The target is an effector binding domain-containing protein from Undibacterium, possibly a single domain of it.

Target sequence: MKQQQIAGFYVSGPCVRTTNAAETGPNGRIPGLWGSFFASQPDLSQSMYGVYSHYASDLHGEFNVTAGVKADIDTTPGVHIQSGSYLAFPAQGTMPDAIIQTWQTIWEHFAQQHDYERAYGTDFEEYLGPESGIIYIGIKPRSV

Starting nanobody, numbered sequentially along the chain: EVQLVESGGGLVQAGGSLRLSCVASGIDLKDHILAWYRQPPGNERDWVATIMWGGPYYADSVKGRFTVSRDNAKNTLYLQMNSLEPEDTATYYCWDKNEGIWGQGTLVTVSS

The two are predicted to dock like this:
């Protein structure tokens, strides 16, 4: 993983509200979200993102997921990816195992004590190919 | 020189199955986001399925009946279509997001 500074940008696309627990079940909302995104026939020449935002609390609480493309301006429906420090976790390999293992690595990483912690502002996935992507986790200095 | 060629279309009775292929030449499909679209007679092109990181994903009208897959060794995208219905009658196109290109299409006709 690698720390990066990200200039904020807008992502345009549909949104659902869910939890990690709900998404482990057979009727999770994220697959339908991507169905709605592709059915809207978006400008697919743009980079595609899955954005996690509006956290009610932490990894156990509710959050929004937006499936979308980078946009030049704030749009509705859409979300603003916050400017700030992120940890980038590359995921490579057969899906869905690679993305599941990458999220597990992320949760294990933040279960250890560091000089930073998750910001719970925006986190996002960048889709590069069928077996490759990057998960970006927003961070902030650890509260003492 | 870069092209996508679909095949496997034809006439099939309702309830039947077909497997469509999309073979690429001049490019390597590995690590590309790929999709199937279809255009029913006299209608606009509709999204069918996408194979990408985090998915595959399917249109509601085909979930549970269609399966998208690929074989990197054969540089080929597939669409397995089961339990076909007359509403599935369309020209089916493959599409490569990374190259921004479409195939020429293969006609599927589902009779009742």
């Amino acid at each position: 993983m690698k720390q990066q500074q990200i200039a904020g940008f807008y992502v345009s696309g549909p949104c659902v509200r869910t939890t990690n627990a709900a998404e482990t079940g057979p009727n999770g909302r994220i697959p339908g979200l991507w169905g709605s995104f592709f059915a809207s026939q978006p400008d697919l020449s743009q980079s595609m993102y899955g954005v996690y935002s509006h956290y009610a609390s932490d990894l156990h609480g509710e959050f929004n997921v937006t499936a979308g493309v980078k946009a030049d301006i704030d749009t509705t429906p859409g979300v603003h990816i916050q400017s700030g420090s992120y940890l980038a976790f590359p995921a490579q390999g057969t899906m869905p195992d690679a993305i599941i293992q990458t999220w597990q690595t992320i949760w294990e990483h933040f279960a250890q004590q560091h000089d930073y912690e998750r910001a719970y502002g925006t986190d996002f996935e960048e889709y590069l190919g069928p077996e490759s992507g990057i998960i970006y986790i927003g961070i902030k200095p650890r509260s003492v | 020189e870069v092209q996508l060629v679909e095949s496997g279309g034809g006439l099939v009775q309702a309830g039947g199955s077909l497997r469509l292929s999309c073979v690429a030449s001049g490019i390597d499909l590995k690590d590309h986001i790929l999709a199937w679209y279809r255009q029913p007679p006299g209608n606009e092109r509709d999204w069918v399925a996408t194979i990408m990181w985090g998915g595959p994903y399917y249109a509601d009208s085909v979930k549970g009946r269609f399966t998208v897959s690929r074989d990197n060794a054969k540089n080929t995208l597939y669409l397995q279509m089961n339990s076909l219905e007359p509403e599935d009658t369309a020209t089916y196109y493959c599409w490569d997001k990374n190259e921004g290109i479409w195939g020429q299409g293969t006609l599927v006709t589902v009779s009742s």

Every structure and binding outcome here is computed; none is measured.

## Trial 1

Problem: The binder's His32 grazes target Pro130, and Ile33 rests on target Met48 and Gly129. Lys97, in CDR3, hydrogen-bonds to the target backbone at Leu44 and Gln46 and lies against Leu44 and Met48. What do H32D, I33V and K97Y do?

Solution: The variant ranks far below the starting design, which remains the running best. No reliable pose emerges, so the responsible mutation is unclear.

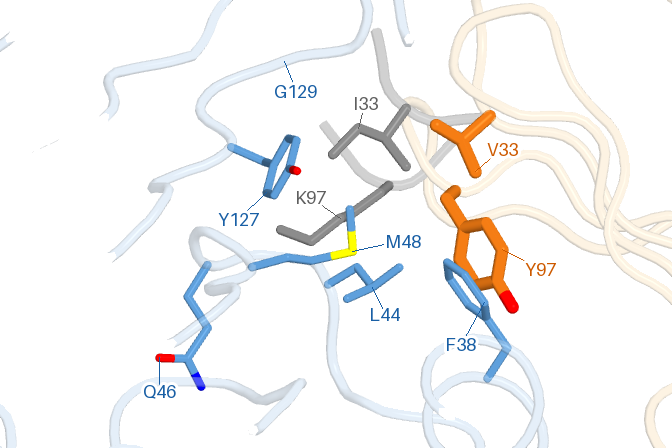
K97Y and I33V near target Leu44, Gln46 and Met48, with old side chains gray, new ones orange and target residues blue. These views use one predicted model apiece and draw its polar contacts as dashes; the text counts only contacts that most of the models share.

## Trial 2

Problem: The binder's His32 brushes target Pro130, while Trp95 leans on target Leu44. How do H32K and W95H fare?

Solution: They are predicted to weaken binding greatly, and the nanobody cannot be placed with confidence. A smaller, more polar ring may cover the leucine poorly, though Lys32 could also be responsible.

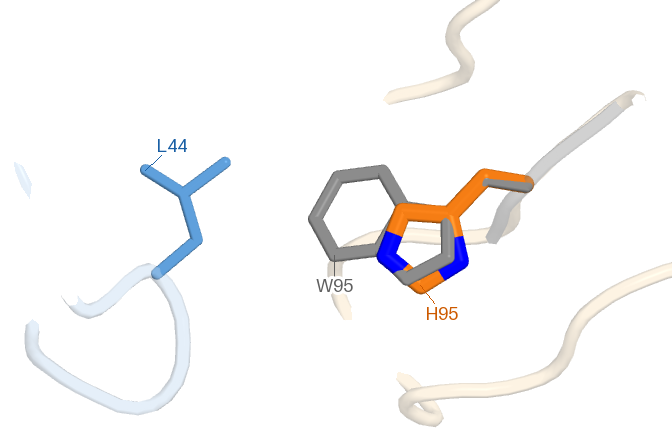
W95H beside target Leu44, with the designs superimposed.

## Trial 3

Problem: The binder's Tyr58 has no lasting target contact, and Asn98 only skims target Leu128. What follows from Y58F and N98K?

Solution: The modelled interaction gets stronger, making this the running best. Neither new residue steadily touches the target. Elsewhere, binder Ile33 reaches target Tyr127, Tyr57 reaches target Phe38, and Arg70 forms a salt bridge with target Glu131. The benefit therefore seems indirect.

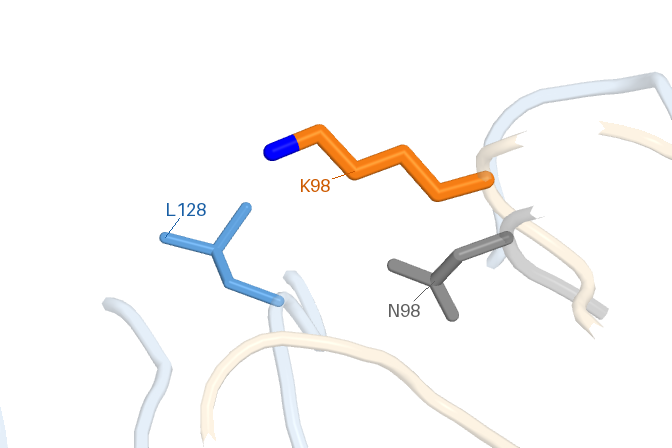
N98K near target Leu128.

## Trial 4

Problem: In CDR2, Ile51 grazes target Pro130, Gly54 grazes target Met95 and Ile99, and Tyr57 sits against target Pro31, Trp34 and Phe38. What is the effect of I51L, G54N and Y57F?

Solution: The variant is far inferior by the score and has no dependable pose. Conservative mutations can still matter: Phe57 lacks the hydroxyl, and Asn54 may restrict a turn that glycine allows.

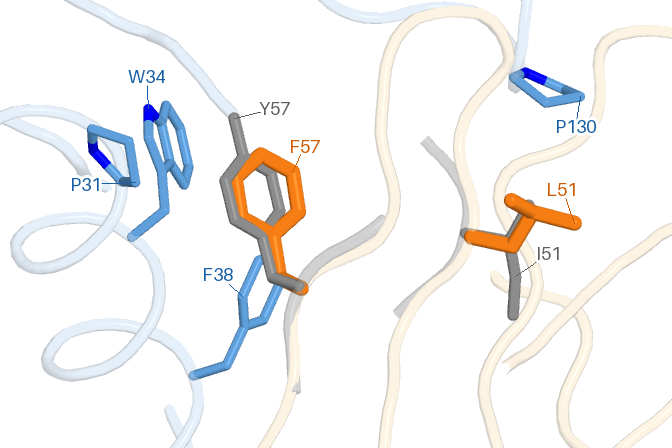
Y57F and I51L near target Pro31, Trp34, Phe38 and Pro130, with the designs superimposed.

## Trial 5

Problem: Binder His32 now skims target residues Leu128 to Pro130, and Ile33 meets target Tyr127 to Gly129. Lys97 keeps its original contacts. What do H32D, I33V and K97Y do on this background?

Solution: Again they are expected to hurt badly, leaving the pose uncertain. The mutations from trial 3 do not rescue this combination.

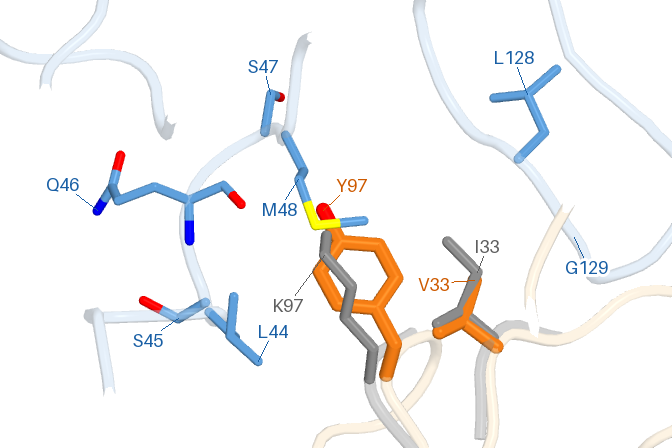
K97Y and I33V near target Leu44, Met48 and Gly129, with the designs superimposed.

## Trial 6

Problem: Binder His32 lightly touches target Leu128 to Pro130, Gly55 brushes target Met95, and Lys97 bonds to the target backbone at Leu44 and Gln46. What about H32N, G55A and K97Y?

Solution: This set is predicted to strengthen binding and becomes the running best. The pose shifts. Tyr97 lies against target Phe38, Gln41, Pro42 and Leu44; its side chain hydrogen-bonds to the Phe38 backbone, and its own backbone pairs with that of Leu44. Binder Ile33 trades target Tyr127 and Gly129 for Phe38, Leu44 and Met48, while Met52 leaves target Trp34.

Asn32 and Ala55 make no steady contact, so tyrosine, a broad ring with a polar tip, is the likeliest contributor. K97Y also features in trials 1 and 5, so its value apparently depends on the accompanying mutations.

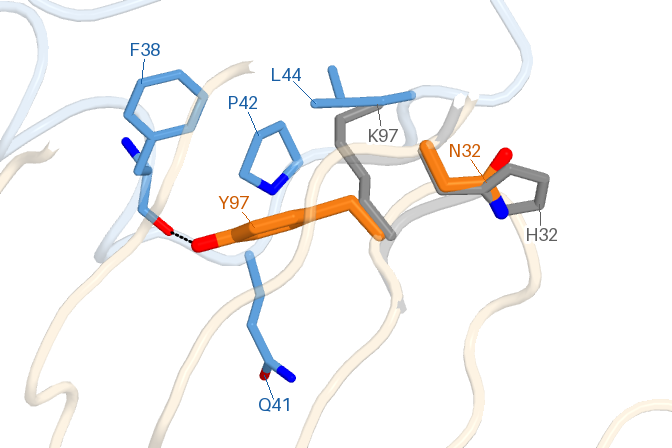
K97Y and H32N with target Phe38, Gln41, Pro42 and Leu44, with the designs superimposed.

## Trial 7

Problem: Binder Asp31 grazes target Pro130, Thr50 rests on target Phe38, and Tyr97 spans target Phe38, Gln41, Pro42 and Leu44. Where do D31I, T50F and Y97I rank?

Solution: They rank much lower, with no trustworthy pose. Isoleucine cannot supply tyrosine's side-chain hydrogen bond, and Phe50 may crowd target Phe38.

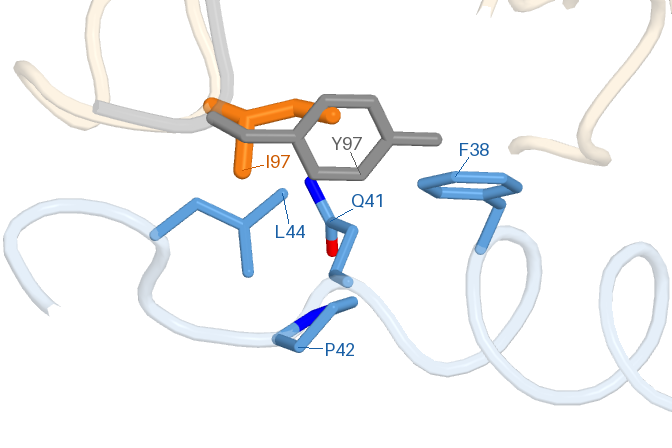
Y97I near target Phe38, Gln41, Pro42 and Leu44, with the designs superimposed.

## Trial 8

Problem: Binder Thr50, Tyr57 and Tyr97 all meet target Phe38, and Tyr57 also covers target Pro31, Trp34 and Gly35. What happens with T50S, Y57D and Y97R?

Solution: The modelled interaction gets much weaker, and no convincing placement is found. Swapping aromatic rings for charged groups probably suits this largely nonpolar patch poorly.

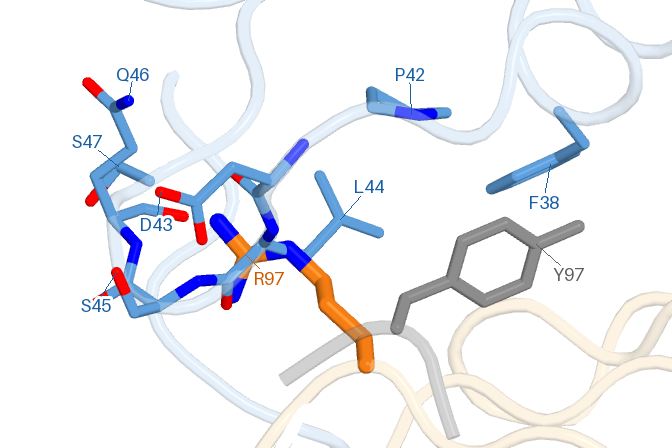
Y97R near target Phe38 and residues Pro42 to Ser47, with the designs superimposed.

## Trial 9

Problem: Binder Lys30 just reaches target Pro130, while Tyr97 hydrogen-bonds to the target backbone at Phe38 and Leu44. How do K30D and Y97N compare with the running best?

Solution: The pair is far inferior by the score and yields no reliable pose. Asparagine can hydrogen-bond but probably lacks tyrosine's reach and surface. The charge reversal at position 30 may contribute too.

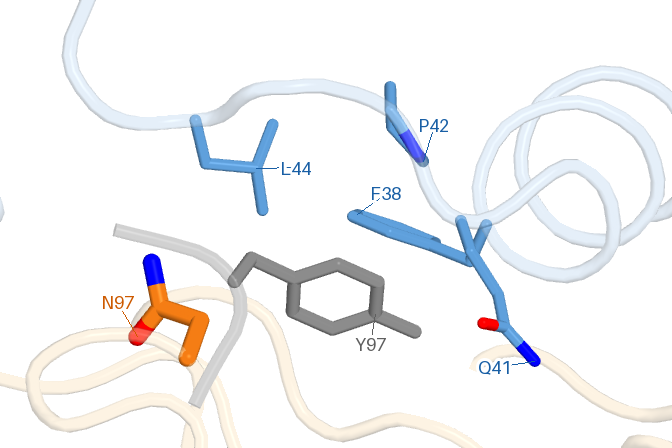
Y97N with target Phe38, Gln41, Pro42 and Leu44.

## Trial 10

Problem: Binder Asp31 skims target Pro130, Tyr57 covers the target helix around Trp34, and Tyr97 sits between target Phe38 and Leu44. What do D31T, Y57G and Y97T bring?

Solution: A large loss of binding is predicted, and the pose is unresolved. Glycine has no side chain, and threonine offers a hydroxyl without the ring, so much of the packing presumably disappears.

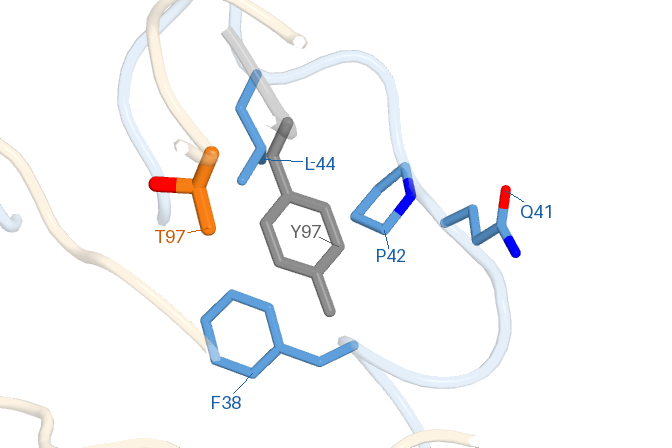
Y97T with target Phe38, Gln41, Pro42 and Leu44.

## Trial 11

Problem: Binder Lys30 brushes target Pro130, Tyr57 lies along target Pro31, Trp34, Gly35 and Phe38, and Tyr97 bonds to the Phe38 backbone. How do K30E, Y57W and Y97D fare?

Solution: The design ranks far lower and cannot be positioned with confidence. Aspartate normally cannot donate a hydrogen bond to a backbone carbonyl, which may matter at position 97. Whether tryptophan alone would fit at 57 remains open.

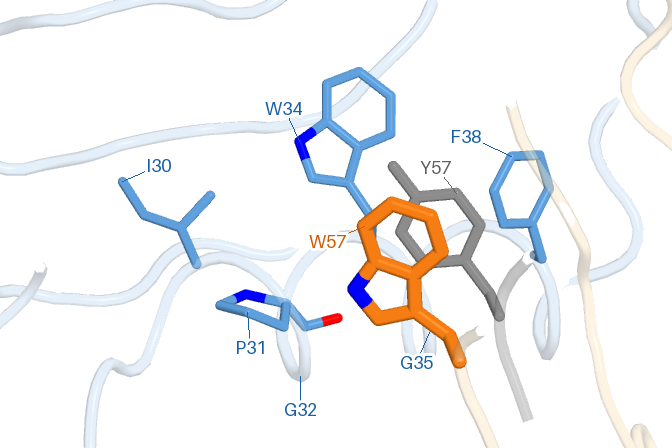
Y57W with target Pro31, Trp34, Gly35 and Phe38.

## Trial 12

Problem: Binder Asp31 grazes target Pro130, Tyr57 meets the helix around target Trp34, and Trp95 now rests on target Gln41. What results from D31E, Y57K and W95F?

Solution: These are expected to hurt considerably, and no dependable pose appears. Tyr97 is intact, so it is evidently not enough by itself. Losing the ring at 57 or shrinking the one at 95 could explain the drop.

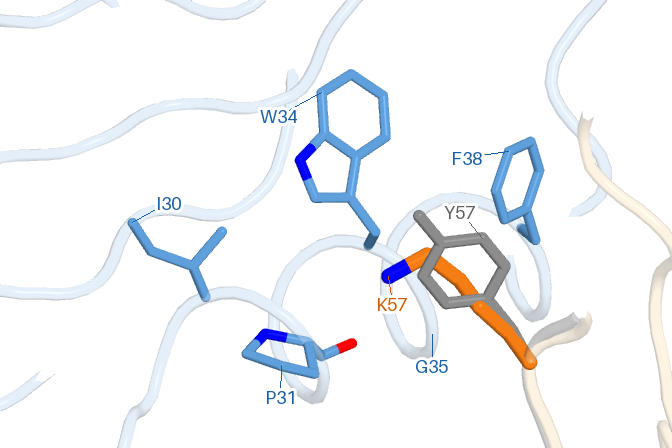
Y57K near target Pro31, Trp34, Gly35 and Phe38, with the designs superimposed.

## Trial 13

Problem: Binder Met52 lies against target Phe38 and Met48, Trp95 against target Gln41, and Lys98 against target Leu44. What do M52F, W95R and K98L do?

Solution: The modelled interaction gets far weaker. Phe52 adds target Trp34 and Tyr127 to the methionine's contacts, but Arg95 only skims target Gln41 and Pro42, and Leu98 hardly reaches Leu44. Binder Ile33 swaps target Phe38 and Leu44 for Tyr127, and Trp53 trades target Met48 for Ile99. Wider contact at 52 apparently cannot offset the looser hold around Gln41 and Leu44.

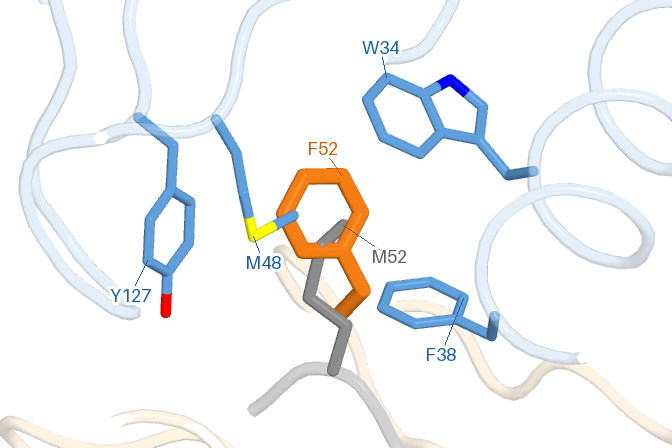
M52F with target Trp34, Phe38, Met48 and Tyr127.

## Trial 14

Problem: Binder Ile33 touches target Phe38, Leu44 and Met48, whereas Leu29 and Pro56 make no steady contact. What is the effect of L29V, I33V and P56T?

Solution: The variant is superior by the score and becomes the running best. Val33 keeps Phe38 and Leu44 but releases Met48; Val29 and Thr56 have no lasting target contact. Binder Met52 and Ala55 now reach target Pro96, and Gly54 forms a backbone-to-backbone hydrogen bond with target Met95. Removing the proline may let CDR2 settle closer, or the smaller valine may make room.

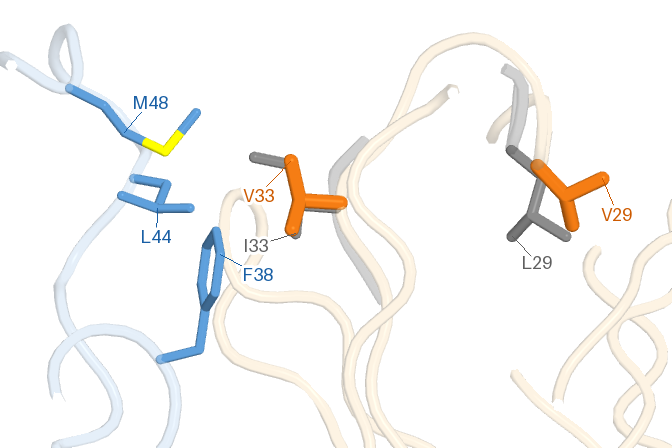
I33V and L29V with target Phe38, Leu44 and Met48.

## Trial 15

Problem: Binder Val33 rests on target Phe38 and Leu44, while Asp28 and Glu99 have no steady partner. What follows from D28L, V33P and E99N?

Solution: They are predicted to weaken binding. Pro33 keeps Leu44 but loses Phe38. Binder Met52 leaves target Pro96, Trp53 leaves target Met48, and the bond from Gly54 to target Met95 disappears. Proline's constrained backbone may disturb the neighboring CDR2, although the other mutations cannot be excluded.

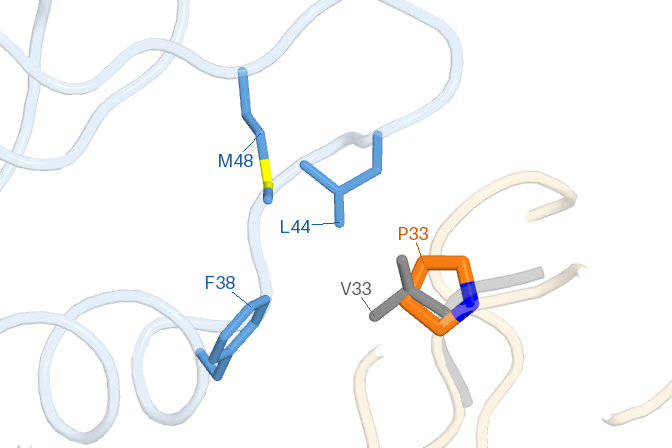
V33P with target Phe38, Leu44 and Met48.

## Trial 16

Problem: Binder Thr50 meets target Phe38, Tyr57 meets target Trp34 and Phe38, and Trp53 lies among target Met48, Met95, Tyr127, Gly129 and Pro130. How do T50N, W53Q and Y57S fare?

Solution: This variant ranks far lower, without a reliable pose. Smaller polar side chains probably cannot replace the broad packing of the aromatic rings.

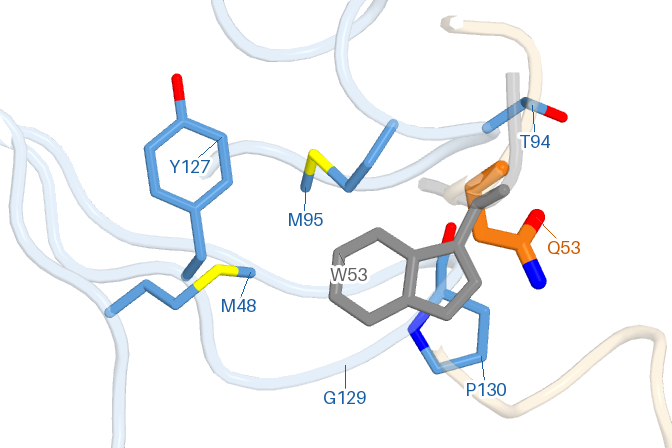
W53Q near target Met48, Met95, Tyr127 and Pro130, with the designs superimposed.

## What the predictions favor

The best design comes from trial 14 and carries L29V, H32N, I33V, G55A, P56T, Y58F, K97Y and N98K. It ranks far above the start, with a confidently modelled interface.

Final sequence: EVQLVESGGGLVQAGGSLRLSCVASGIDVKDNVLAWYRQPPGNERDWVATIMWGATYFADSVKGRFTVSRDNAKNTLYLQMNSLEPEDTATYYCWDYKEGIWGQGTLVTVSS

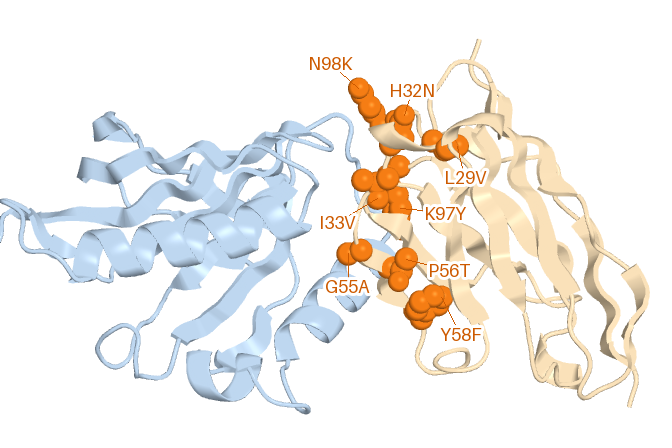
The final complex, target pale blue and binder pale orange, with side chains that differ from the start as orange spheres.

The predictions favor aromatic and other nonpolar packing around target Phe38, supplied by binder Val33, Trp47, Thr50, Met52, Tyr57 and Tyr97. At position 97 they favor tyrosine, which both covers the Gln41 to Leu44 loop and hydrogen-bonds to target backbone. Binder Tyr37, Trp95 and Trp102 add rings against target Gln41, and Lys98 rests on target Leu44.

In CDR2, they favor a large ring at 53, between target Met48, Met95 and Tyr127, and tyrosine at 57, against target Trp34 and Phe38. Small residues at 54 and 55 appear to suit the close approach to target Met95 and Pro96.

The changes to avoid are replacing Tyr57, Trp95 or Tyr97, altering Thr50, making Trp53 smaller and polar, and placing proline or aspartate at 33 or 32, respectively. Each is tested only alongside other mutations, so these cautions are inferences from predicted outcomes.